The target was the Phage-Barnase-EndoU-ColicinE5/D-RelE like nuclease 3 domain-containing protein from Bacilli, possibly a single domain of it: MELVIKIIGSISEDIKRKLGIKTDINNIIMSDGFIKHLEKRNHQNMYKYLDNVSDIIKNPDYIGVNPREKSASLEYVKLYEDNVLLGIKIDIKKDYFYIAIMHEISNLKLSQRIKNKRLIKFDKK

The starting binder was a 115-residue nanobody: QLQLVESGGGLVQAGGSMRLSCAASRNIIFYSMGWHRQAPGKQRELVAKIILRLPNYADSVKGRFTISRDNTKNTVYLQMNSLKVEDTAVYYCAAREFFTGEVYWGQGTQVTVSS

The predicted pose of the binder on its target:
Amino acid sequence: MELVIKIIGSISEDIKRKLGIKTDINNIIMSDGFIKHLEKRNHQNMYKYLDNVSDIIKNPDYIGVNPREKSASLEYVKLYEDNVLLGIKIDIKKDYFYIAIMHEISNLKLSQRIKNKRLIKFDKK
Amino acid sequence: QLQLVESGGGLVQAGGSMRLSCAASRNIIFYSMGWHRQAPGKQRELVAKIILRLPNYADSVKGRFTISRDNTKNTVYLQMNSLKVEDTAVYYCAAREFFTGEVYWGQGTQVTVSS
């Protein structure tokens, strides 16, 4: 069964530079596999933020790289009523970034990742 | 371009039930789906919407109407139970694309509830 995908935004050159990401790949996609994964997790408080994914990509409050991953695994965080984290991974063979995960991040965990410089503030101005 | 075609409307007695269907011309996995209605002389109003598996309903239909979707058939449904005369309206299927906010409408199907 072929994946259904849609280009939903791009990673900016400013973010690439700030995170030390060296690639000419720009496009970020969402796939039906991600939608199905979100349904399996049954975290309904995140469903309403599907309408906000483009905003998170364009105007994140915090950005970072997950140091445990063997390839670029980006974290974008936006502070709404809930703190929303997007996990974004690269597929070099298919020439795109893709949204791998979407979940809430607690204020405590967010603070710890900022202190450890895993997440840095992104000035949207 | 997403096309939406409603079916299942008609005449029903008060207290009765009716099921509306909306067939989409393309995959609907990236859309929130919904039903709106417009009674004569009134503004079009939201009846129900569904984002993934999460439904929401107007207060006037809660407990009586159920929205569901089948992504494998590109179809959304509205099960209407305990119908009232005030439910009489043209019912429109709507789809809102998650990322663009673009809204697509069907042509509508008439539901008439007689006393």

The site comprised target helices carrying I35, E39, Y47, L50, D51 and S54, and strands carrying I5, K6, I8 and M30. Residues are numbered sequentially along each chain, not by an antibody scheme. All structures and outcomes were computed rather than measured, and are best taken as informed guesses.

## Trial 1: F30→Q

Binder F30, in CDR1, lay against target V4, I5, K6, M30, S31, D32 and I35. When F30→Q was evaluated, the result was a looser predicted binder than the starting design. The variant could not be placed confidently on the target. A polar amide probably suited this largely nonpolar patch poorly.

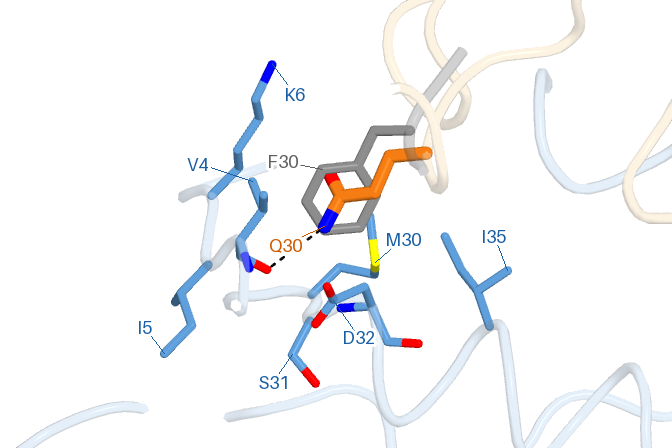
F30→Q beside target V4, I5, K6, M30, S31, D32 and I35, with the old side chain gray, the new one orange and target residues blue. In every panel, a dashed line is a polar contact in that particular model; some don't hold up in repeat predictions, and the text doesn't count them.

## Trial 2: I51→F

Binder I51, in CDR2, only grazed target Y47 and L50. The I51→F variant lost predicted affinity. No reliable complex emerged, although a rigid ring may have been hard to accommodate here.

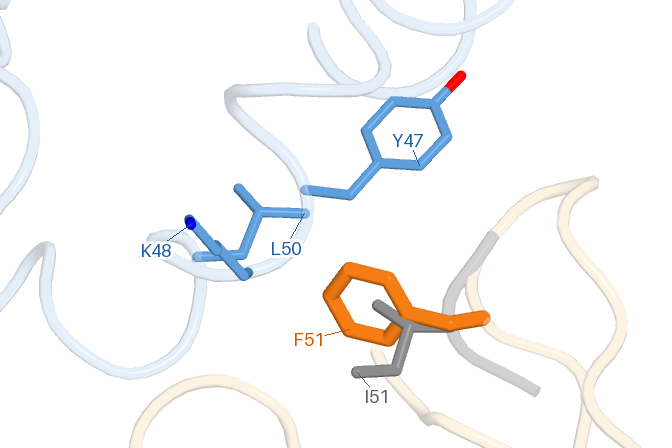
I51→F beside target Y47, K48 and L50.

## Trial 3: L52→N

Binder L52, in CDR2, rested on target L38, E39, Y47 and L50. Following L52→N, the target was expected to be bound less well. The binding geometry was uncertain, but asparagine presumably covered these mostly hydrophobic neighbors less effectively than leucine.

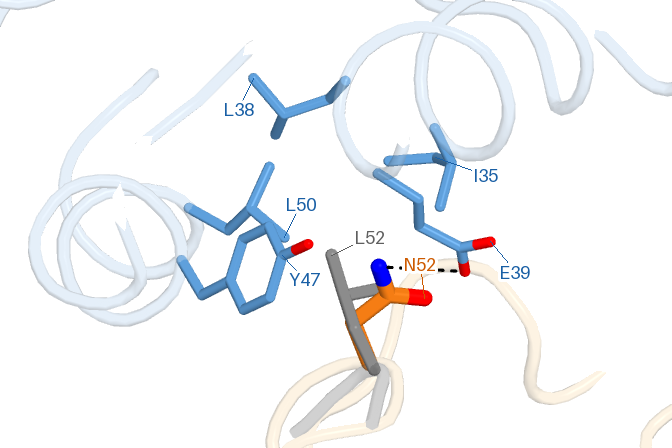
L52→N beside target I35, L38, E39, Y47 and L50.

## Trial 4: F98→W

Binder F98, in CDR3, contacted target I35 and L50. The binder carrying F98→W outperformed the start in predicted binding and became the working design. Tryptophan kept both contacts and also reached target D51. Its broader ring plausibly filled the site better, although binder F30 and L52 gave up some contacts.

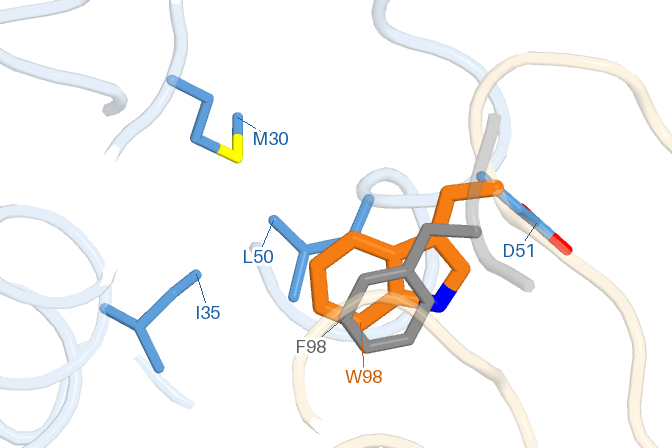
F98→W beside target M30, I35, L50 and D51.

## Trial 5: R96→Y

Binder R96, in CDR3, formed a salt bridge with target D51. Judged against the working design, the R96→Y variant's modelled hold was far looser. Tyrosine scarcely reached D51. Removing this polar partner from CDR3 probably cost more than a new bridge from binder K49 to D51 returned.

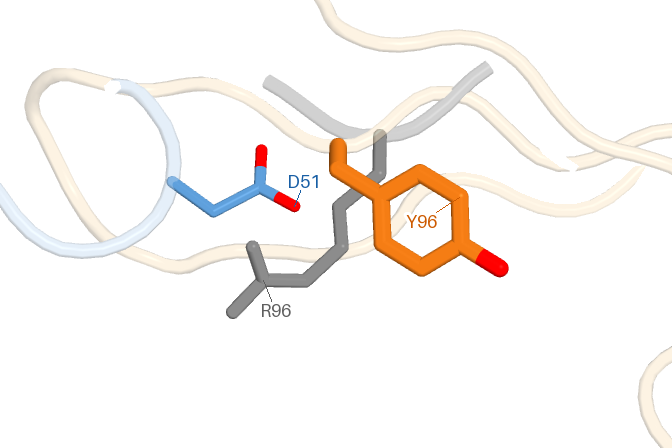
R96→Y beside target D51.

## Trial 6: N27→L

Binder N27, in CDR1, brushed target V4. Evaluation of N27→L gave a weaker predicted binder than the working design. Leucine settled against V4, and binder R96 gained a hydrogen bond to the target D51 backbone, so the contacts did not explain the loss.

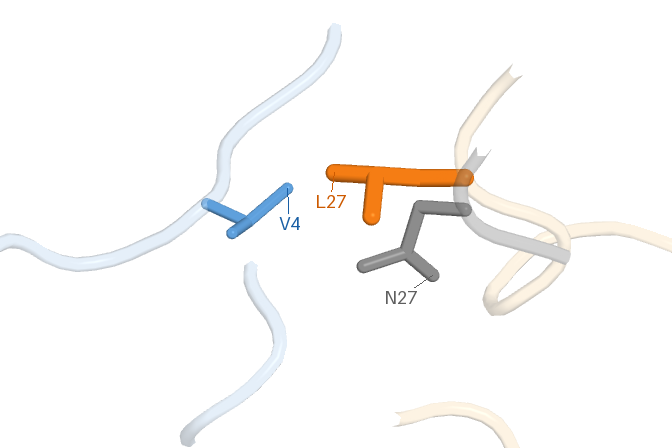
N27→L beside target V4.

## Trial 7: S32→G + L52→E + R53→I

Binder L52 lay on target I35, Y47 and L50, while binder S32 only skimmed target D51, and binder R53 target E39 and Y47. The triple variant lost a great deal of predicted affinity and had no dependable placement. Putting a charge on a hydrophobic surface was a plausible cause, but no substitution was isolated.

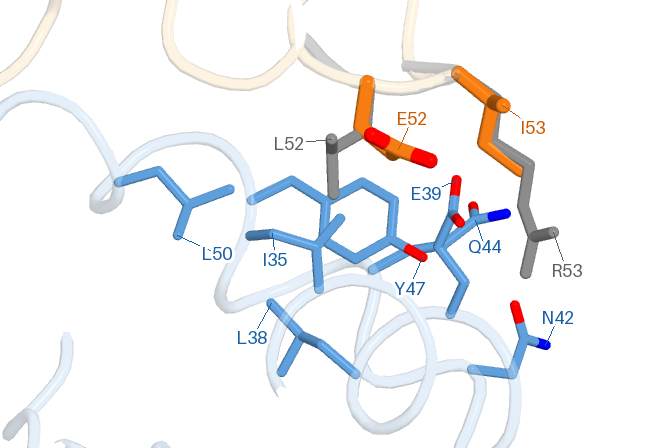
L52→E + R53→I, laid onto the earlier design's pose, beside target I35, L38, E39, N42, Q44, Y47 and L50.

## Trial 8: E97→Q

Binder E97, in CDR3, made a salt bridge with target K6. After E97→Q, the target was predicted to be bound about as well as before, and E97 stayed. Glutamine hardly met K6, suggesting that the charge pair contributed little.

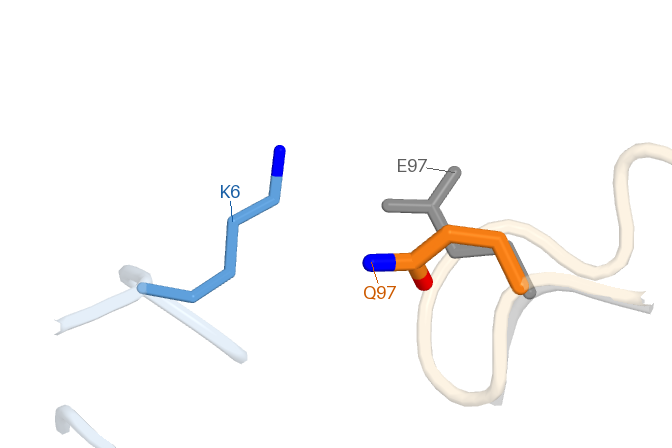
E97→Q beside target K6.

## Trial 9: I51→M

In the working design, binder I51 sat against target Y47 and L50. The binder carrying I51→M roughly matched it in computed binding and was not adopted. Flexible methionine also reached target K48 and D51. That gain may have been offset as binder F30 left target V4 and binder F99 lost its backbone hydrogen bond to target S54.

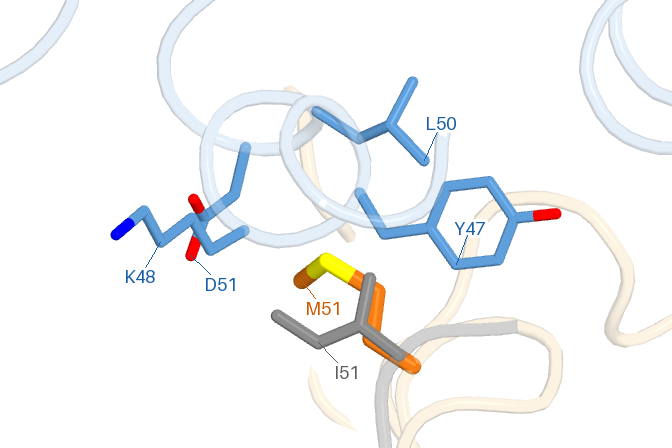
I51→M beside target Y47, K48, L50 and D51.

## Trial 10: F99→M

Binder F99, in CDR3, touched target K6, I8 and M30, and its backbone hydrogen-bonded to target S54. The F99→M variant's predicted hold was neither appreciably firmer nor looser, so the working design stood. Methionine kept all these contacts except M30, implying that the ring was dispensable.

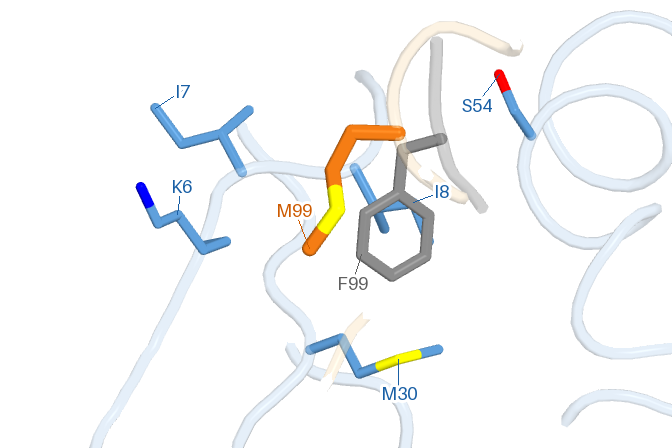
F99→M beside target K6, I7, I8, M30 and S54.

## Trial 11: F99→A

F99→A reduced the same ring, on target K6, I8 and M30, to a methyl group. The result was a far tighter predicted binder, which became the working design. Alanine still met K6 and I8 and kept the backbone bond, while binder F30 gained target I5 and binder I51 gained target K48. A very small side chain may have let the loops seat better.

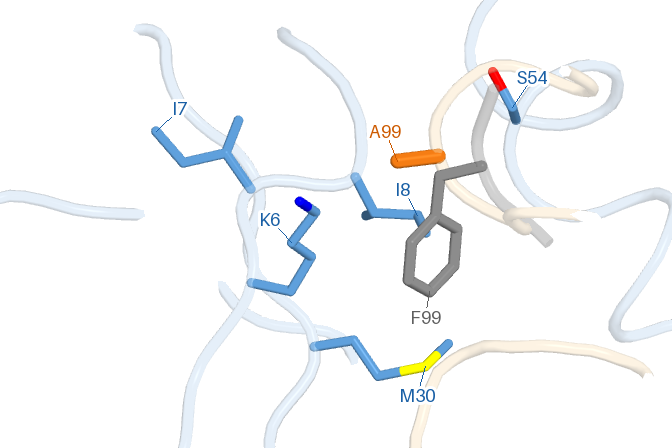
F99→A beside target K6, I7, I8, M30 and S54.

## Trial 12: N56→T + R96→Y + G101→Q

Binder N56 (CDR2) and G101 (CDR3) had no persistent target contacts, whereas R96 held target D51 by a salt bridge, packing and a hydrogen bond to its backbone. The variant gained predicted affinity, and all three substitutions were carried forward.

Binder T56 stayed clear of the target and Y96 only grazed D51, but Q101 now bonded to the D51 backbone. Binder W98 added hydrogen bonds to target D51 and, through its backbone, S54. These replacements may explain why R96→Y was tolerated here, unlike in trial 5, though no single substitution could be credited.

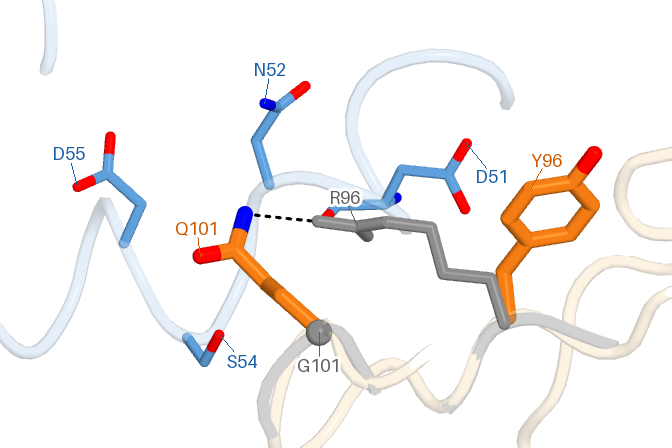
G101→Q + R96→Y beside target D51, N52, S54 and D55.

## Trial 13: A99→F

Binder A99 now touched only target I8. Following A99→F, the target was expected to be bound far worse. Position 99 recovered contacts with target K6, M30 and S54, but binder W98 lost both hydrogen bonds and binder F30 lost target I5. Bulk here apparently won contacts at its neighbors' expense.

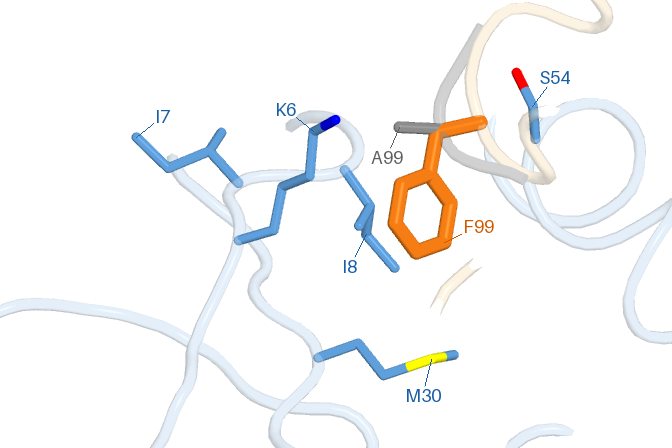
A99→F beside target K6, I7, I8, M30 and S54.

## Trial 14: Y31→L + A99→T + Q101→M

Binder Y31 skimmed target K6, A99 met target I8, and Q101 bonded to the target D51 backbone. The binder carrying all three substitutions greatly underperformed the working design in predicted binding.

Binder L31 made no lasting contact, T99 added target K6 and S54, and M101 lay on target D55 without the D51 bond. Binder W98 lost its bond to S54. The missing hydrogen bonds may have mattered, but the effects could not be separated.

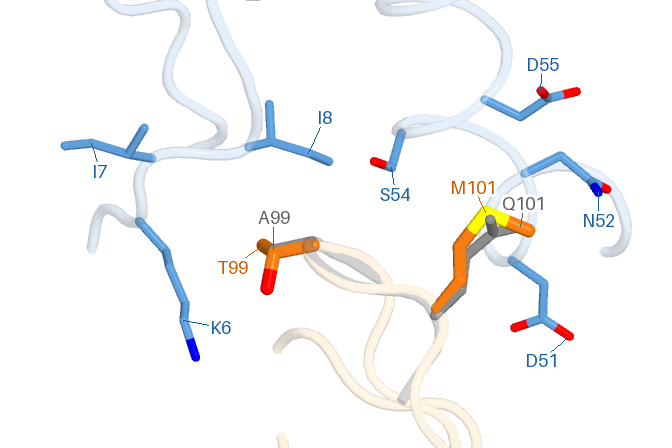
A99→T + Q101→M beside target K6, I7, I8, D51, N52, S54 and D55.

## Trial 15: F30→Y + L54→V + A99→F

Binder F30 covered target V4, I5, K6, M30, S31 and I35, with L54 on target Y47 and A99 on target I8. Against the working design, the variant's modelled hold was far looser.

Binder Y30 shifted to hydrogen-bond with target D32, F99 took over most of the vacated patch, and V54 touched target Q44 and Y47. Binder W98 lost target M30 and S54. This rearrangement probably contributed, although its cause was not isolated.

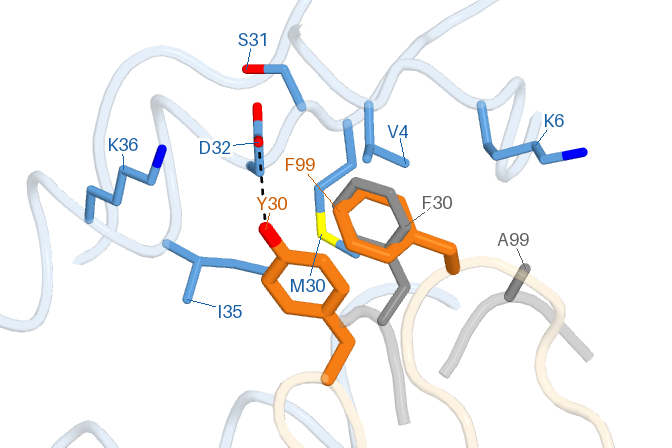
F30→Y + A99→F beside target V4, K6, M30, S31, D32, I35 and K36.

## Trial 16: I51→T + R53→T + W98→F

Binder I51 contacted target Y47, K48 and L50, and R53 bonded to the target E39 backbone. Binder W98 lay on target M30, I35 and L50 and bonded to D51 and S54. Together the substitutions yielded a looser predicted binder.

Binder T51 kept only Y47, while T53 and F98 kept their packing without the hydrogen bonds. Binder S32 and K49 also lost their links to target D51. The decline plausibly reflected several of these losses.

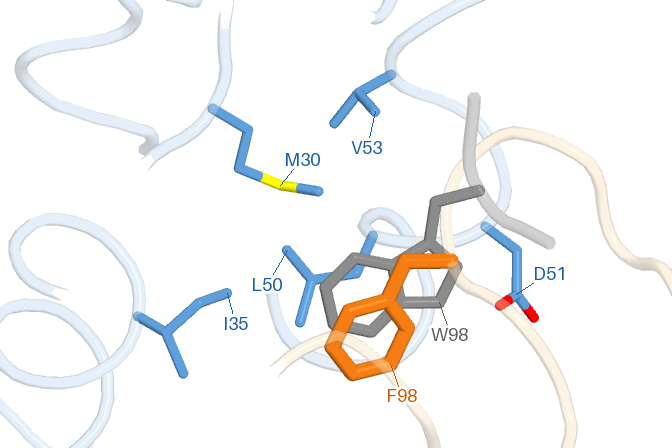
W98→F beside target M30, I35, L50, D51 and V53.

## Trial 17: F30→L + I51→P + R53→N

Binder F30 occupied the patch around target M30, I51 met target Y47, K48 and L50, and R53 held target E39. The variant's predicted affinity fell sharply.

Binder L30 preserved the ring's contacts, but P51 kept only Y47, N53 barely reached E39, and W98 lost its bond to target S54. Proline may have distorted CDR2, although none of these substitutions was tested alone.

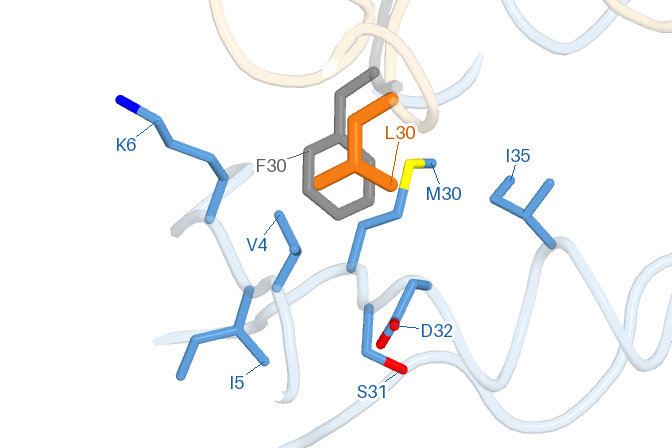
F30→L beside target V4, I5, K6, M30, S31, D32 and I35.

## The final design and what the target favored

The best design came from trial 12 and carried N56→T + R96→Y + F98→W + F99→A + G101→Q. Its interface was modelled with confidence, and it was predicted to bind far better than the start.

Final sequence: QLQLVESGGGLVQAGGSMRLSCAASRNIIFYSMGWHRQAPGKQRELVAKIILRLPTYADSVKGRFTISRDNTKNTVYLQMNSLKVEDTAVYYCAAYEWATQEVYWGQGTQVTVSS

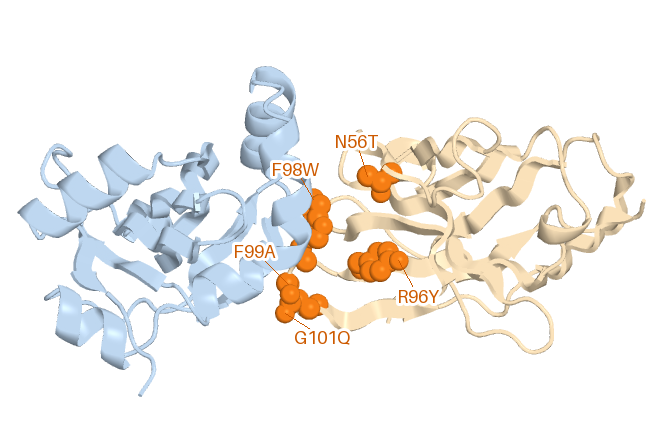
The final complex, with the target pale blue, the binder pale orange and side chains that differ from the start as orange spheres.

The predictions favored a hydrophobic core of binder residues: phenylalanine at 30 against the target strands, aliphatic side chains at 51 and 52 on target Y47 and L50, and tryptophan at 98 across target M30, I35 and L50. Beside that tryptophan, they preferred alanine at 99. They also favored polar partners for target D51, finally supplied by binder S32, K49, W98 and Q101, whereas the salt bridge to target K6 appeared optional.

They disfavored polar replacements at binder positions 30 and 52, an aromatic ring at 51, bulk at 99, and removing a partner of target D51 without supplying another from CDR3. Extra contacts at one position were no guide to predicted affinity when its neighbors lost theirs.